Changes to a minibinder against a bacterial DUF4920 protein

A tryptophan on a surface loop marks the site where a helical minibinder of 65 residues meets its target, a bacterial DUF4920 domain-containing protein. All structures and effects on binding described here are computed, not measured.

Target sequence: MKITIHLFFLLVTFLSFSQNSEKEGKSEMNFYGEQFSIVEESVELTKGQIISSCPNKGCWVKVTSGSEELFVTFKNYAFFVPKNGIAGKEIIIKGAVEADTISVPQLKHYALDAGKTKEEISKIKNPQITKSIVADGVAIIN

Starting binder sequence: PELTEEEKEEFQRLFIKAYQYAEGGYDKRADRYLAALRKLNEKADYGALEGLEQQVREFRRKRAQ

Structure prediction before any mutation:
Amino acid sequence: MKITIHLFFLLVTFLSFSQNSEKEGKSEMNFYGEQFSIVEESVELTKGQIISSCPNKGCWVKVTSGSEELFVTFKNYAFFVPKNGIAGKEIIIKGAVEADTISVPQLKHYALDAGKTKEEISKIKNPQITKSIVADGVAIIN
Amino acid sequence: PELTEEEKEEFQRLFIKAYQYAEGGYDKRADRYLAALRKLNEKADYGALEGLEQQVREFRRKRAQ
Repeated sequence: MKITIHLFFLLVTFLSFSQNSEKEGKSEMNFYGEQFSIVEESVELTKGQIISSCPNKGCWVKVTSGSEELFVTFKNYAFFVPKNGIAGKEIIIKGAVEADTISVPQLKHYALDAGKTKEEISKIKNPQITKSIVADGVAIIN
Repeated sequence: PELTEEEKEEFQRLFIKAYQYAEGGYDKRADRYLAALRKLNEKADYGALEGLEQQVREFRRKRAQ
């Protein structure tokens, strides 16, 4: 009875320890574009999770970072990411975040030009904000 | 011939705008940006425009459902 209980606790401890060590010392990142340090304080880095990618050549990614969505493109189209198999993976992006705002009056004008109905136009109450990064490089975590 | 550095920057700006307006359903505005991108793509094709156009078609297909 005593020996059986101690073996059970040791087994549980080993399983927990093994799970923690699986992340240690393995090359889990693939770098695309400029190689960069993930701990470099002078570099603007954004961490997030890939939602989707360009289906043809991986020429952009949509990323969630906190409560925000970011549209990420690659500087001068000098590099691309894998077109498949990356949705859901963590990503670290080197590049400045930029915001572009389309005002309500502009959105209503563009909606009219697009042939939207008066009902659809009347529902436009808020500006459209797009956050984007032109990345110098990215690291995708497997 | 290659795009100049200025033309690459313009391509990248137009690319982001085309995506932004297409995602929002502003198809006439998106089409203007796509047309400008096609003109630059005639000079040099880096392979990015085809994927954007495919994504724009998907946005429009989903809206029609």

That tryptophan is the target's Trp60, and with Phe71 and Tyr77 it forms an aromatic surface under the binder's first helix. The end of this helix, the following loop and the start of the second helix reach toward target Ile102 and Tyr110. The binder's third helix lies against the target loop running from Pro55 to Trp60. The starting binder is initially the best design so far.

The first mutant changes binder Ile16 to Tyr and Tyr26 to Gln, and is predicted to be severely damaging. Originally, Ile16 in the first helix rests on target Phe71, while Tyr26 in the loop lies against target Leu107, Tyr110, Ala111 and Lys116. The mutant cannot be placed reliably on the target, so its contacts are unknown and neither change can be singled out. Both are dropped.

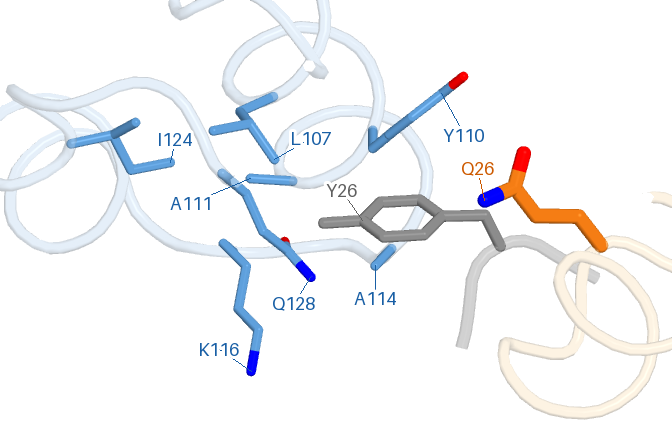
Binder Tyr26 to Gln, with the old side chain in gray, the new one in orange and target residues including Leu107, Tyr110 and Lys116 in blue. In every panel, a dashed line is a polar contact in that particular model; only those that persist from model to model count as bonds in the text.

Changing binder Gln12 to His and Ile16 to Trp is predicted to be tolerated, with no clear gain. Gln12, in the first helix, hydrogen bonds to target Thr73 and the backbone of Phe74 and Asn76; of these bonds, histidine keeps only the one to Thr73. Trp16 spreads beyond target Phe71 onto neighbors including Thr130 and Ser132. Wider packing may offset the lost bonds, though the pair leaves this unresolved and is not kept.

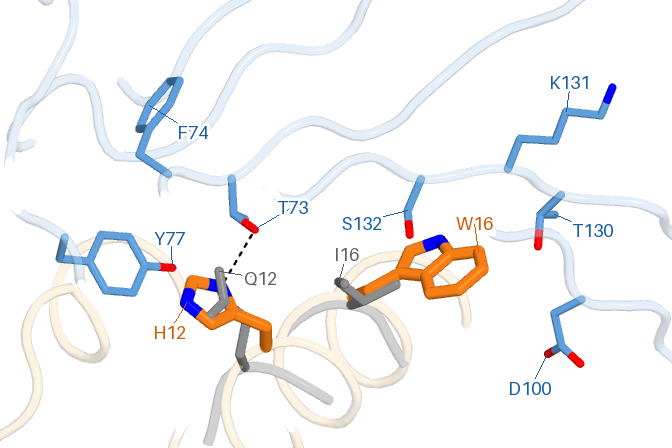
Binder Gln12 to His and Ile16 to Trp, with target residues including Thr73, Tyr77, Thr130 and Ser132.

Binder Tyr21 to Glu is predicted to be damaging. The tyrosine, late in the first helix, lies against target Ile102 and Tyr110, which glutamate hardly reaches. A shorter, charged side chain is probably a poor substitute for a ring on this largely nonpolar patch. Tyr21 stays.

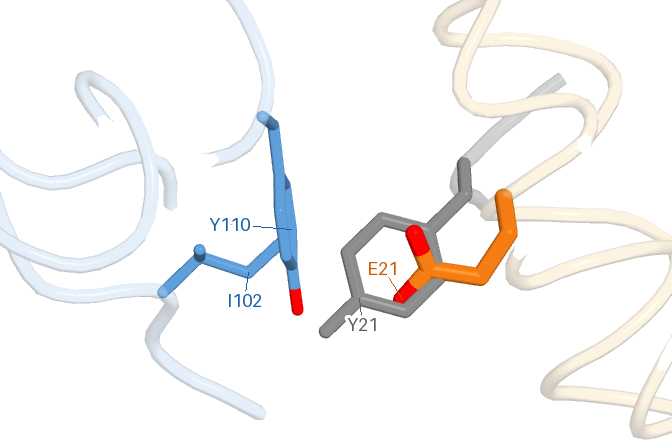
Binder Tyr21 to Glu, beside target Ile102 and Tyr110.

For binder Gln12 to Leu, the predicted effect is damaging. Leucine touches target Lys75 and Tyr77, but its side chain cannot hydrogen bond, and the links to Thr73 and the target backbone disappear. Nonpolar contact apparently does not repay the cost of leaving those polar groups without their partner, and the glutamine is retained.

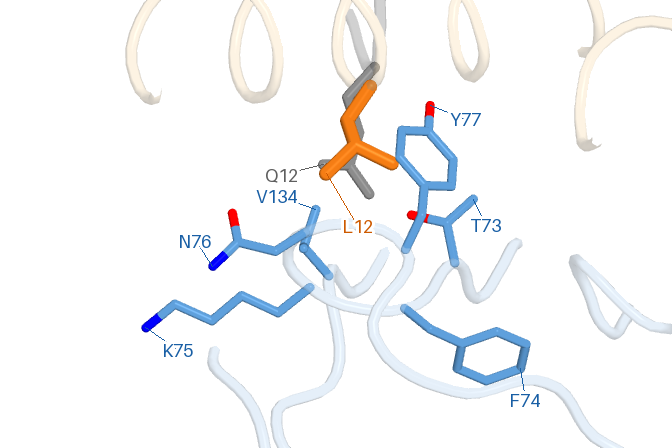
Binder Gln12 to Leu, with target Thr73 through Tyr77 and Val134.

The mutant carrying binder Glu23 to Asn is predicted to be damaging. Near the end of the first helix, Glu23 forms a salt bridge with target Lys62. Asparagine, shorter and neutral, finds no lasting partner, and binder Tyr19 also loses contact with that lysine. The missing charge pair is the likeliest cause, and the change is discarded.

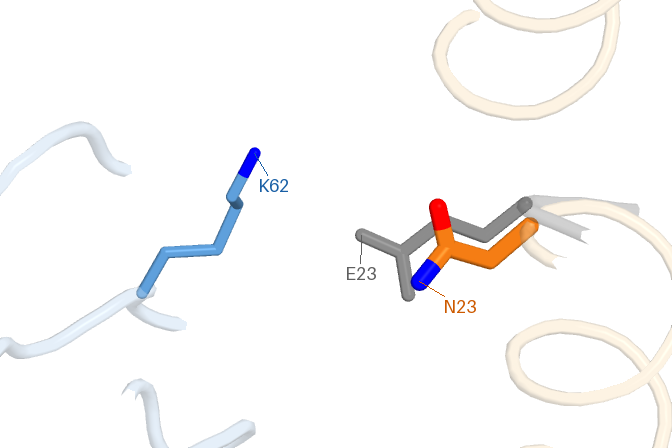
Binder Glu23 to Asn, beside target Lys62.

Changing binder Phe15 to Tyr is predicted to be damaging. Either ring sits in the middle of the first helix against target Trp60, Phe71, Thr73 and Tyr77, so these contacts do not explain the result. One possibility is that the added hydroxyl is costly to bury among aromatic rings. Elsewhere, binder Gln54 slips off target Pro55. Phe15 stays.

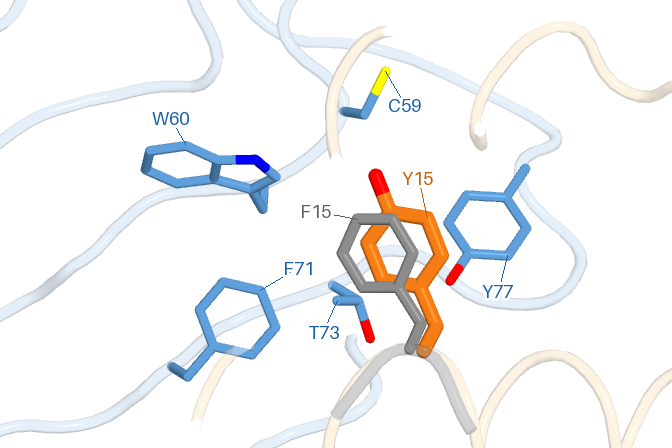
Binder Phe15 to Tyr, among target Cys59, Trp60, Phe71, Thr73 and Tyr77.

Together, binder Phe11 to Tyr and Gln12 to Tyr are predicted to be severely damaging. Position 11, in the first helix, remains against target Tyr77. Tyr12 hydrogen bonds to target Asn76 but lacks glutamine's bonds to Thr73 and the Phe74 backbone. A bulky ring may fit this polar spot badly, although this mutant cannot separate the two changes. The pair is set aside.

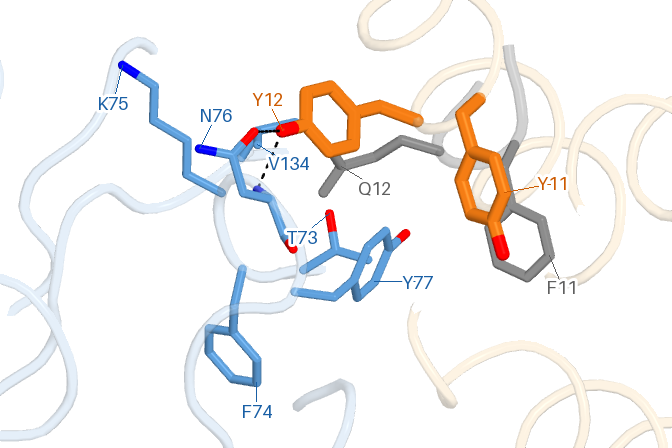
Binder Phe11 to Tyr and Gln12 to Tyr, with target Thr73 through Tyr77 and Val134.

The next mutant combines binder Glu23 to Gln with Glu50 to Ser, and the predicted effect is severely damaging. It removes the charge that pairs with target Lys62 and shortens a third-helix side chain that touches target Asn56. No dependable bound arrangement emerges. Loss of the salt bridge would fit the earlier asparagine result, but Ser50 may contribute too. Neither change is kept.

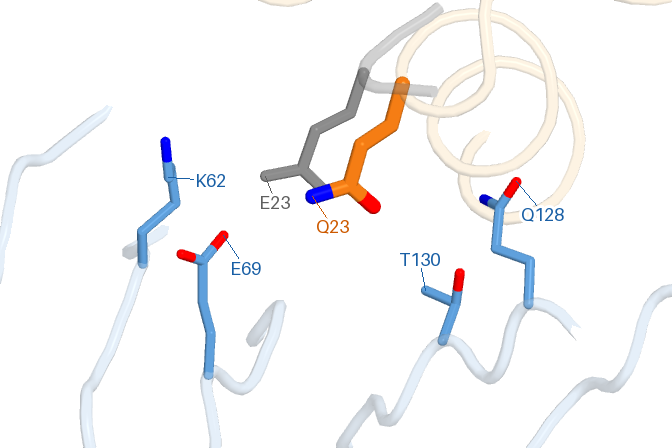
Binder Glu23 to Gln, with target Lys62, Glu69, Gln128 and Thr130.

Binder Tyr19 to Arg with Ala48 to Glu is predicted to be severely damaging. Tyr19, in the first helix, covers target Trp60, Lys62 and Phe71, while the small Ala48 in the third helix fits against target Cys59 and Tyr77. Both changes bring charge to mostly nonpolar surfaces, a plausible problem that cannot be checked because the mutant's placement is uncertain. The pair is dropped.

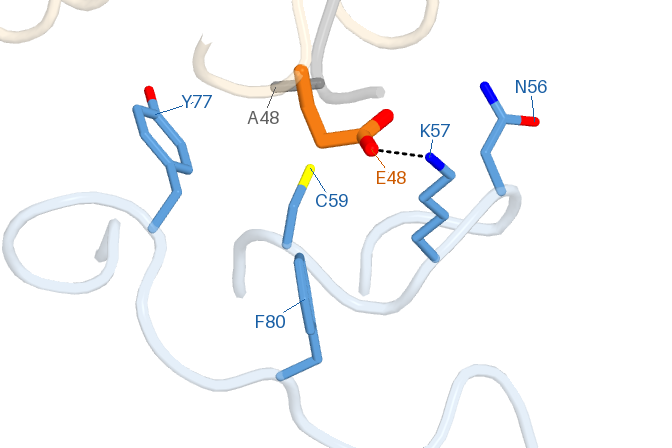
Binder Ala48 to Glu, with target Asn56, Lys57, Cys59, Tyr77 and Phe80.

Binder Gln54 to Ser is predicted to be tolerated, making little difference. This third-helix position trades contact with target Pro55 for a hydrogen bond to target Asn56, and binder Tyr19 loses touch with target Lys62. The gains and losses seem to balance, and the starting binder remains the best design so far.

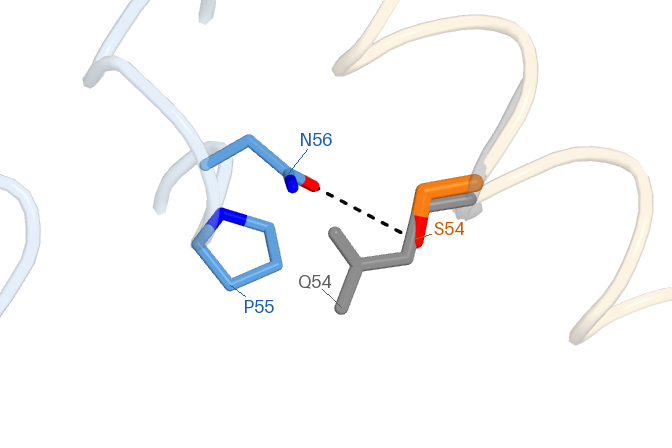
Binder Gln54 to Ser, beside target Pro55 and Asn56.

With binder Tyr21 to Met and Tyr26 to Glu, the predicted effect is damaging. Met21 only grazes target Ile102 and Tyr110. Glu26 still meets target Tyr110 but gives up Leu107, Ala111 and Lys116. Flexible chains appear to cover this surface less well than flat rings, though each change's share is unknown. Both tyrosines stay.

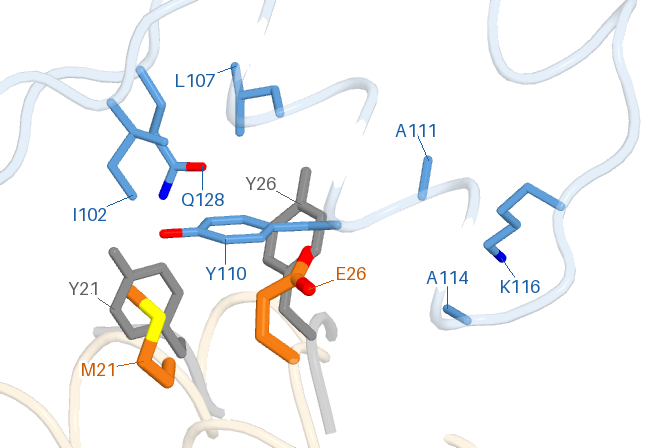
Binder Tyr21 to Met and Tyr26 to Glu, with target residues including Ile102, Leu107, Tyr110 and Lys116.

Changing binder Gly24 to Ser and Glu50 to Ile is predicted to be advantageous. Gly24, at the end of the first helix, scarcely meets the target, whereas serine hydrogen bonds to target Gln128. Ile50 lies against target Asn56, as glutamate did. The new bond is an appealing explanation, but a steadier helix end or the loss of charge at position 50 could also matter, and neither change is tested alone. Both are carried forward in the new best design so far.

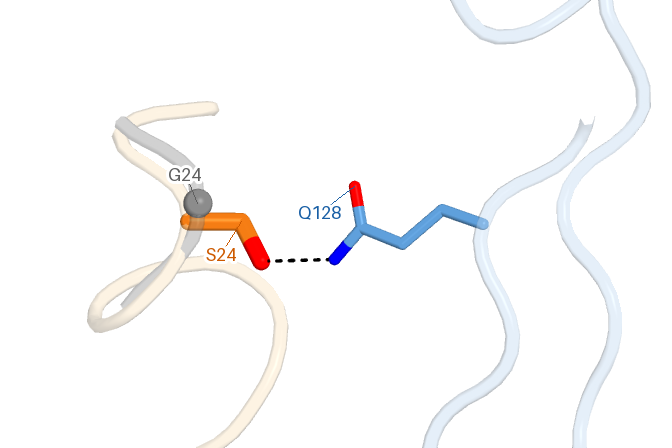
Binder Gly24 to Ser, beside target Gln128.

On this background, binder Gln12 to Arg with Ile16 to Gln is predicted to be severely damaging. The mutant has no trustworthy position on the target, so only the old contacts offer clues. Arginine may be unable to reproduce the amide's bonds around target Thr73, and glutamine puts a polar group where Ile16 meets target Phe71 and Ser132. The pair is rejected.

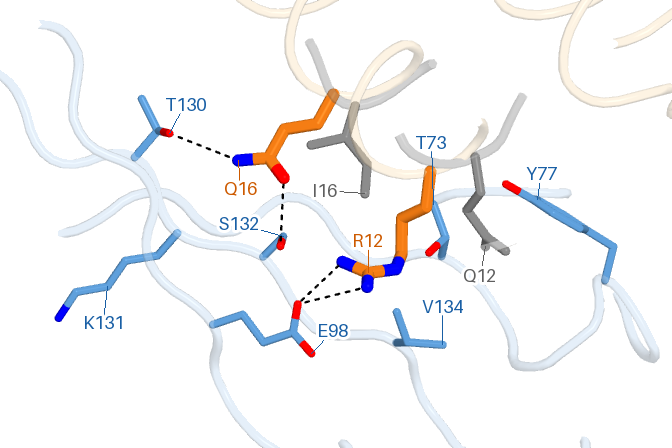
Binder Gln12 to Arg and Ile16 to Gln, with target residues including Thr73, Tyr77, Ser132 and Val134.

Binder Tyr21 to Glu, now made alongside Ser24 and Ile50, is predicted to be severely damaging. Glutamate loses target Ile102 and only brushes Tyr110, while binder Lys28 in the second helix parts from target Asp113. Seeing a loss in both backgrounds strengthens the inference that this patch needs a broad, uncharged side chain. Tyr21 is retained.

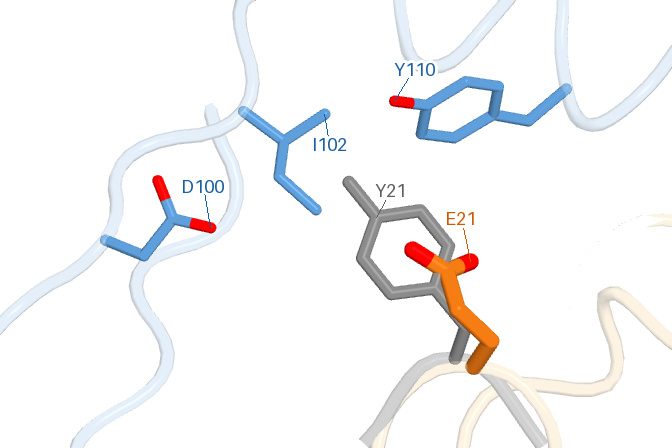
Binder Tyr21 to Glu, with target Asp100, Ile102 and Tyr110.

Combining binder Gln12 to Leu with Tyr21 to Thr is predicted to be severely damaging. The complex is too uncertain for new contacts to be read. Leucine alone has already cost the hydrogen bonds around target Thr73, and threonine is probably too small to span target Ile102 and Tyr110. The first helix may thus be weakened at two separate points, and neither change is kept.

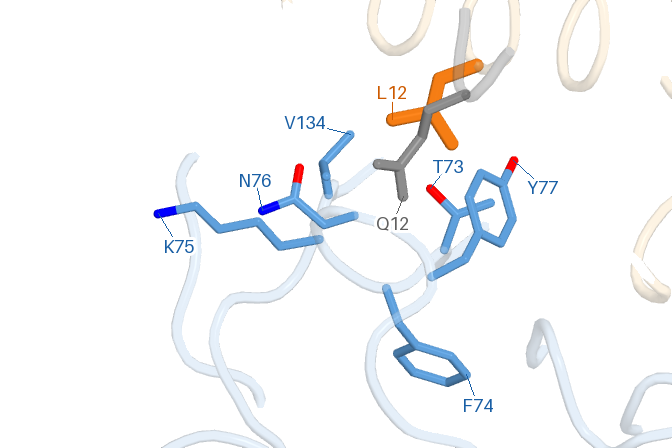
Binder Gln12 to Leu, near target Thr73 through Tyr77 and Val134.

On its own, binder Tyr19 to Arg is predicted to be severely damaging. No reliable complex forms in the model, even with binder Ala48 left intact. Arginine removes the ring that lies on target Trp60 and Phe71 and would put a positive charge near target Lys62, so lost packing and repulsion are both plausible. Tyr19 stays.

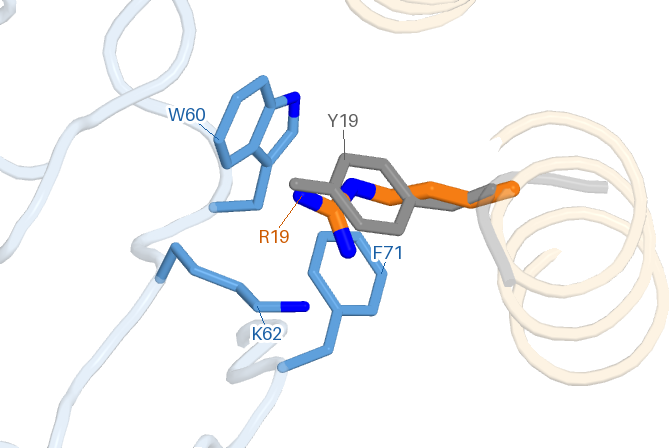
Binder Tyr19 to Arg, laid onto the earlier design's pose, with target Trp60, Lys62 and Phe71.

Binder Tyr26 to His is predicted to be tolerated, with essentially no effect. In the best design so far, Tyr26 touches target Leu107 and Tyr110 and hydrogen bonds to target Gln128. Histidine lets go of Leu107 but preserves the rest, suggesting that a smaller ring with a polar group can do the same job. Without a gain, it is not adopted.

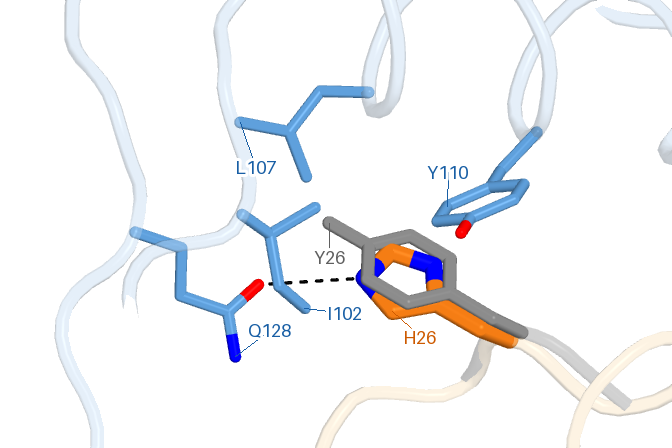
Binder Tyr26 to His, with target Ile102, Leu107, Tyr110 and Gln128.

Changing binder Gln20 to His is predicted to be tolerated and roughly neutral. Gln20, in the first helix, hydrogen bonds to target Thr130 and the backbone of Lys131. Histidine loses these bonds but remains against Thr130 and adds contact with target Phe71. Ring packing may compensate for the polar contacts here. The design keeps Gln20.

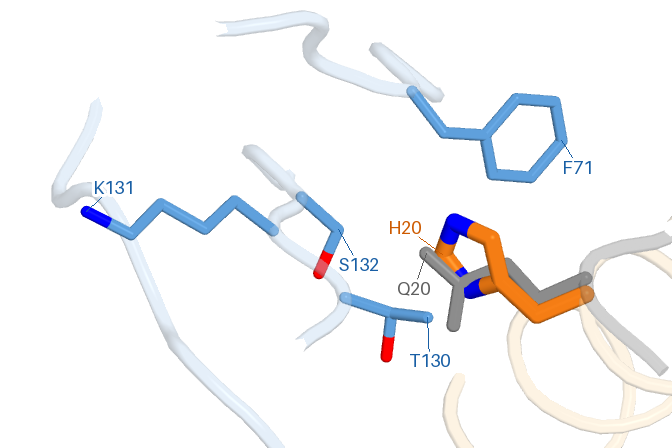
Binder Gln20 to His, with target Phe71, Thr130, Lys131 and Ser132.

Made alone, binder Phe11 to Tyr is predicted to be advantageous. Both rings rest on target Tyr77, so the contacts leave the gain unexplained; perhaps a hydroxyl suits a partly exposed position. The result points to Tyr12 as the liability in the earlier double tyrosine mutant, although the backgrounds differ. Tyr11 is carried forward.

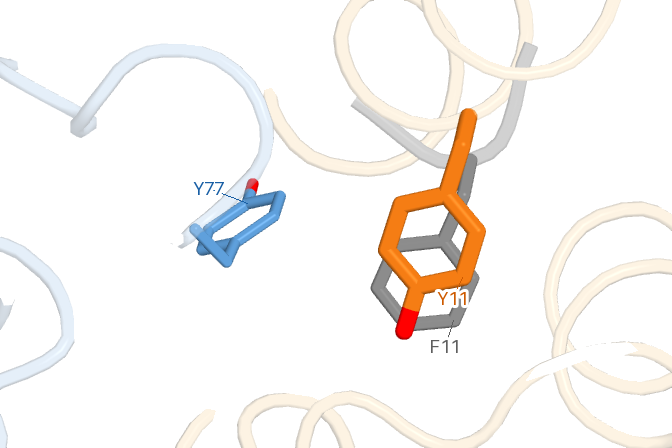
Binder Phe11 to Tyr, beside target Tyr77.

The best design overall carries Phe11 to Tyr, Gly24 to Ser and Glu50 to Ile. It is predicted to bind far better than the starting binder, and its interface is modelled with confidence.

Final binder sequence: PELTEEEKEEYQRLFIKAYQYAESGYDKRADRYLAALRKLNEKADYGALIGLEQQVREFRRKRAQ

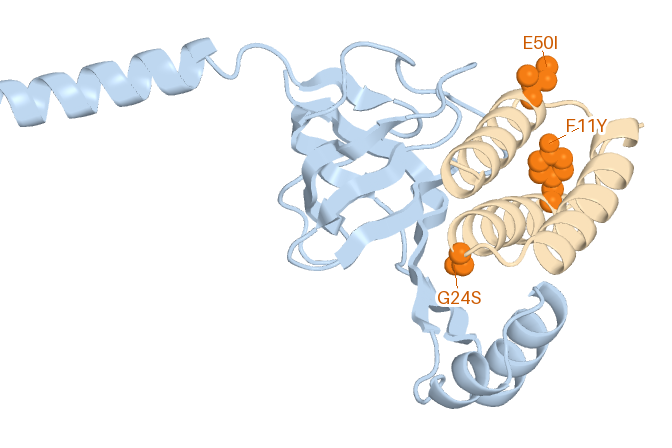
The whole final complex, with the target in pale blue, the binder in pale orange and the changed side chains Tyr11, Ser24 and Ile50 as orange spheres.

The predictions favor a binder whose first helix covers the target's Trp60, Phe71 and Tyr77 with aromatic rings: tyrosine at position 11, phenylalanine at 15 and tyrosine at 19. The choice of ring depends on the position, since an added hydroxyl helps at 11 and hurts at 15. The patch around target Ile102 and Tyr110 also favors rings, with tyrosine at binder position 21 and tyrosine or histidine at 26.

Around these rings, the predictions favor well-matched polar partners: binder Gln12 for target Thr73 and the adjacent backbone, and binder Glu23 for target Lys62. Binder Ser24 and Ile50, facing target Gln128 and Asn56 respectively, are supported as a pair. There is some freedom at binder positions 20 and 54, which accept histidine and serine respectively, and His12 is tolerated together with Trp16. The changes to avoid are those that put arginine at 19 or glutamate at 21, strip the hydrogen bonds from 12, or remove the negative charge at 23.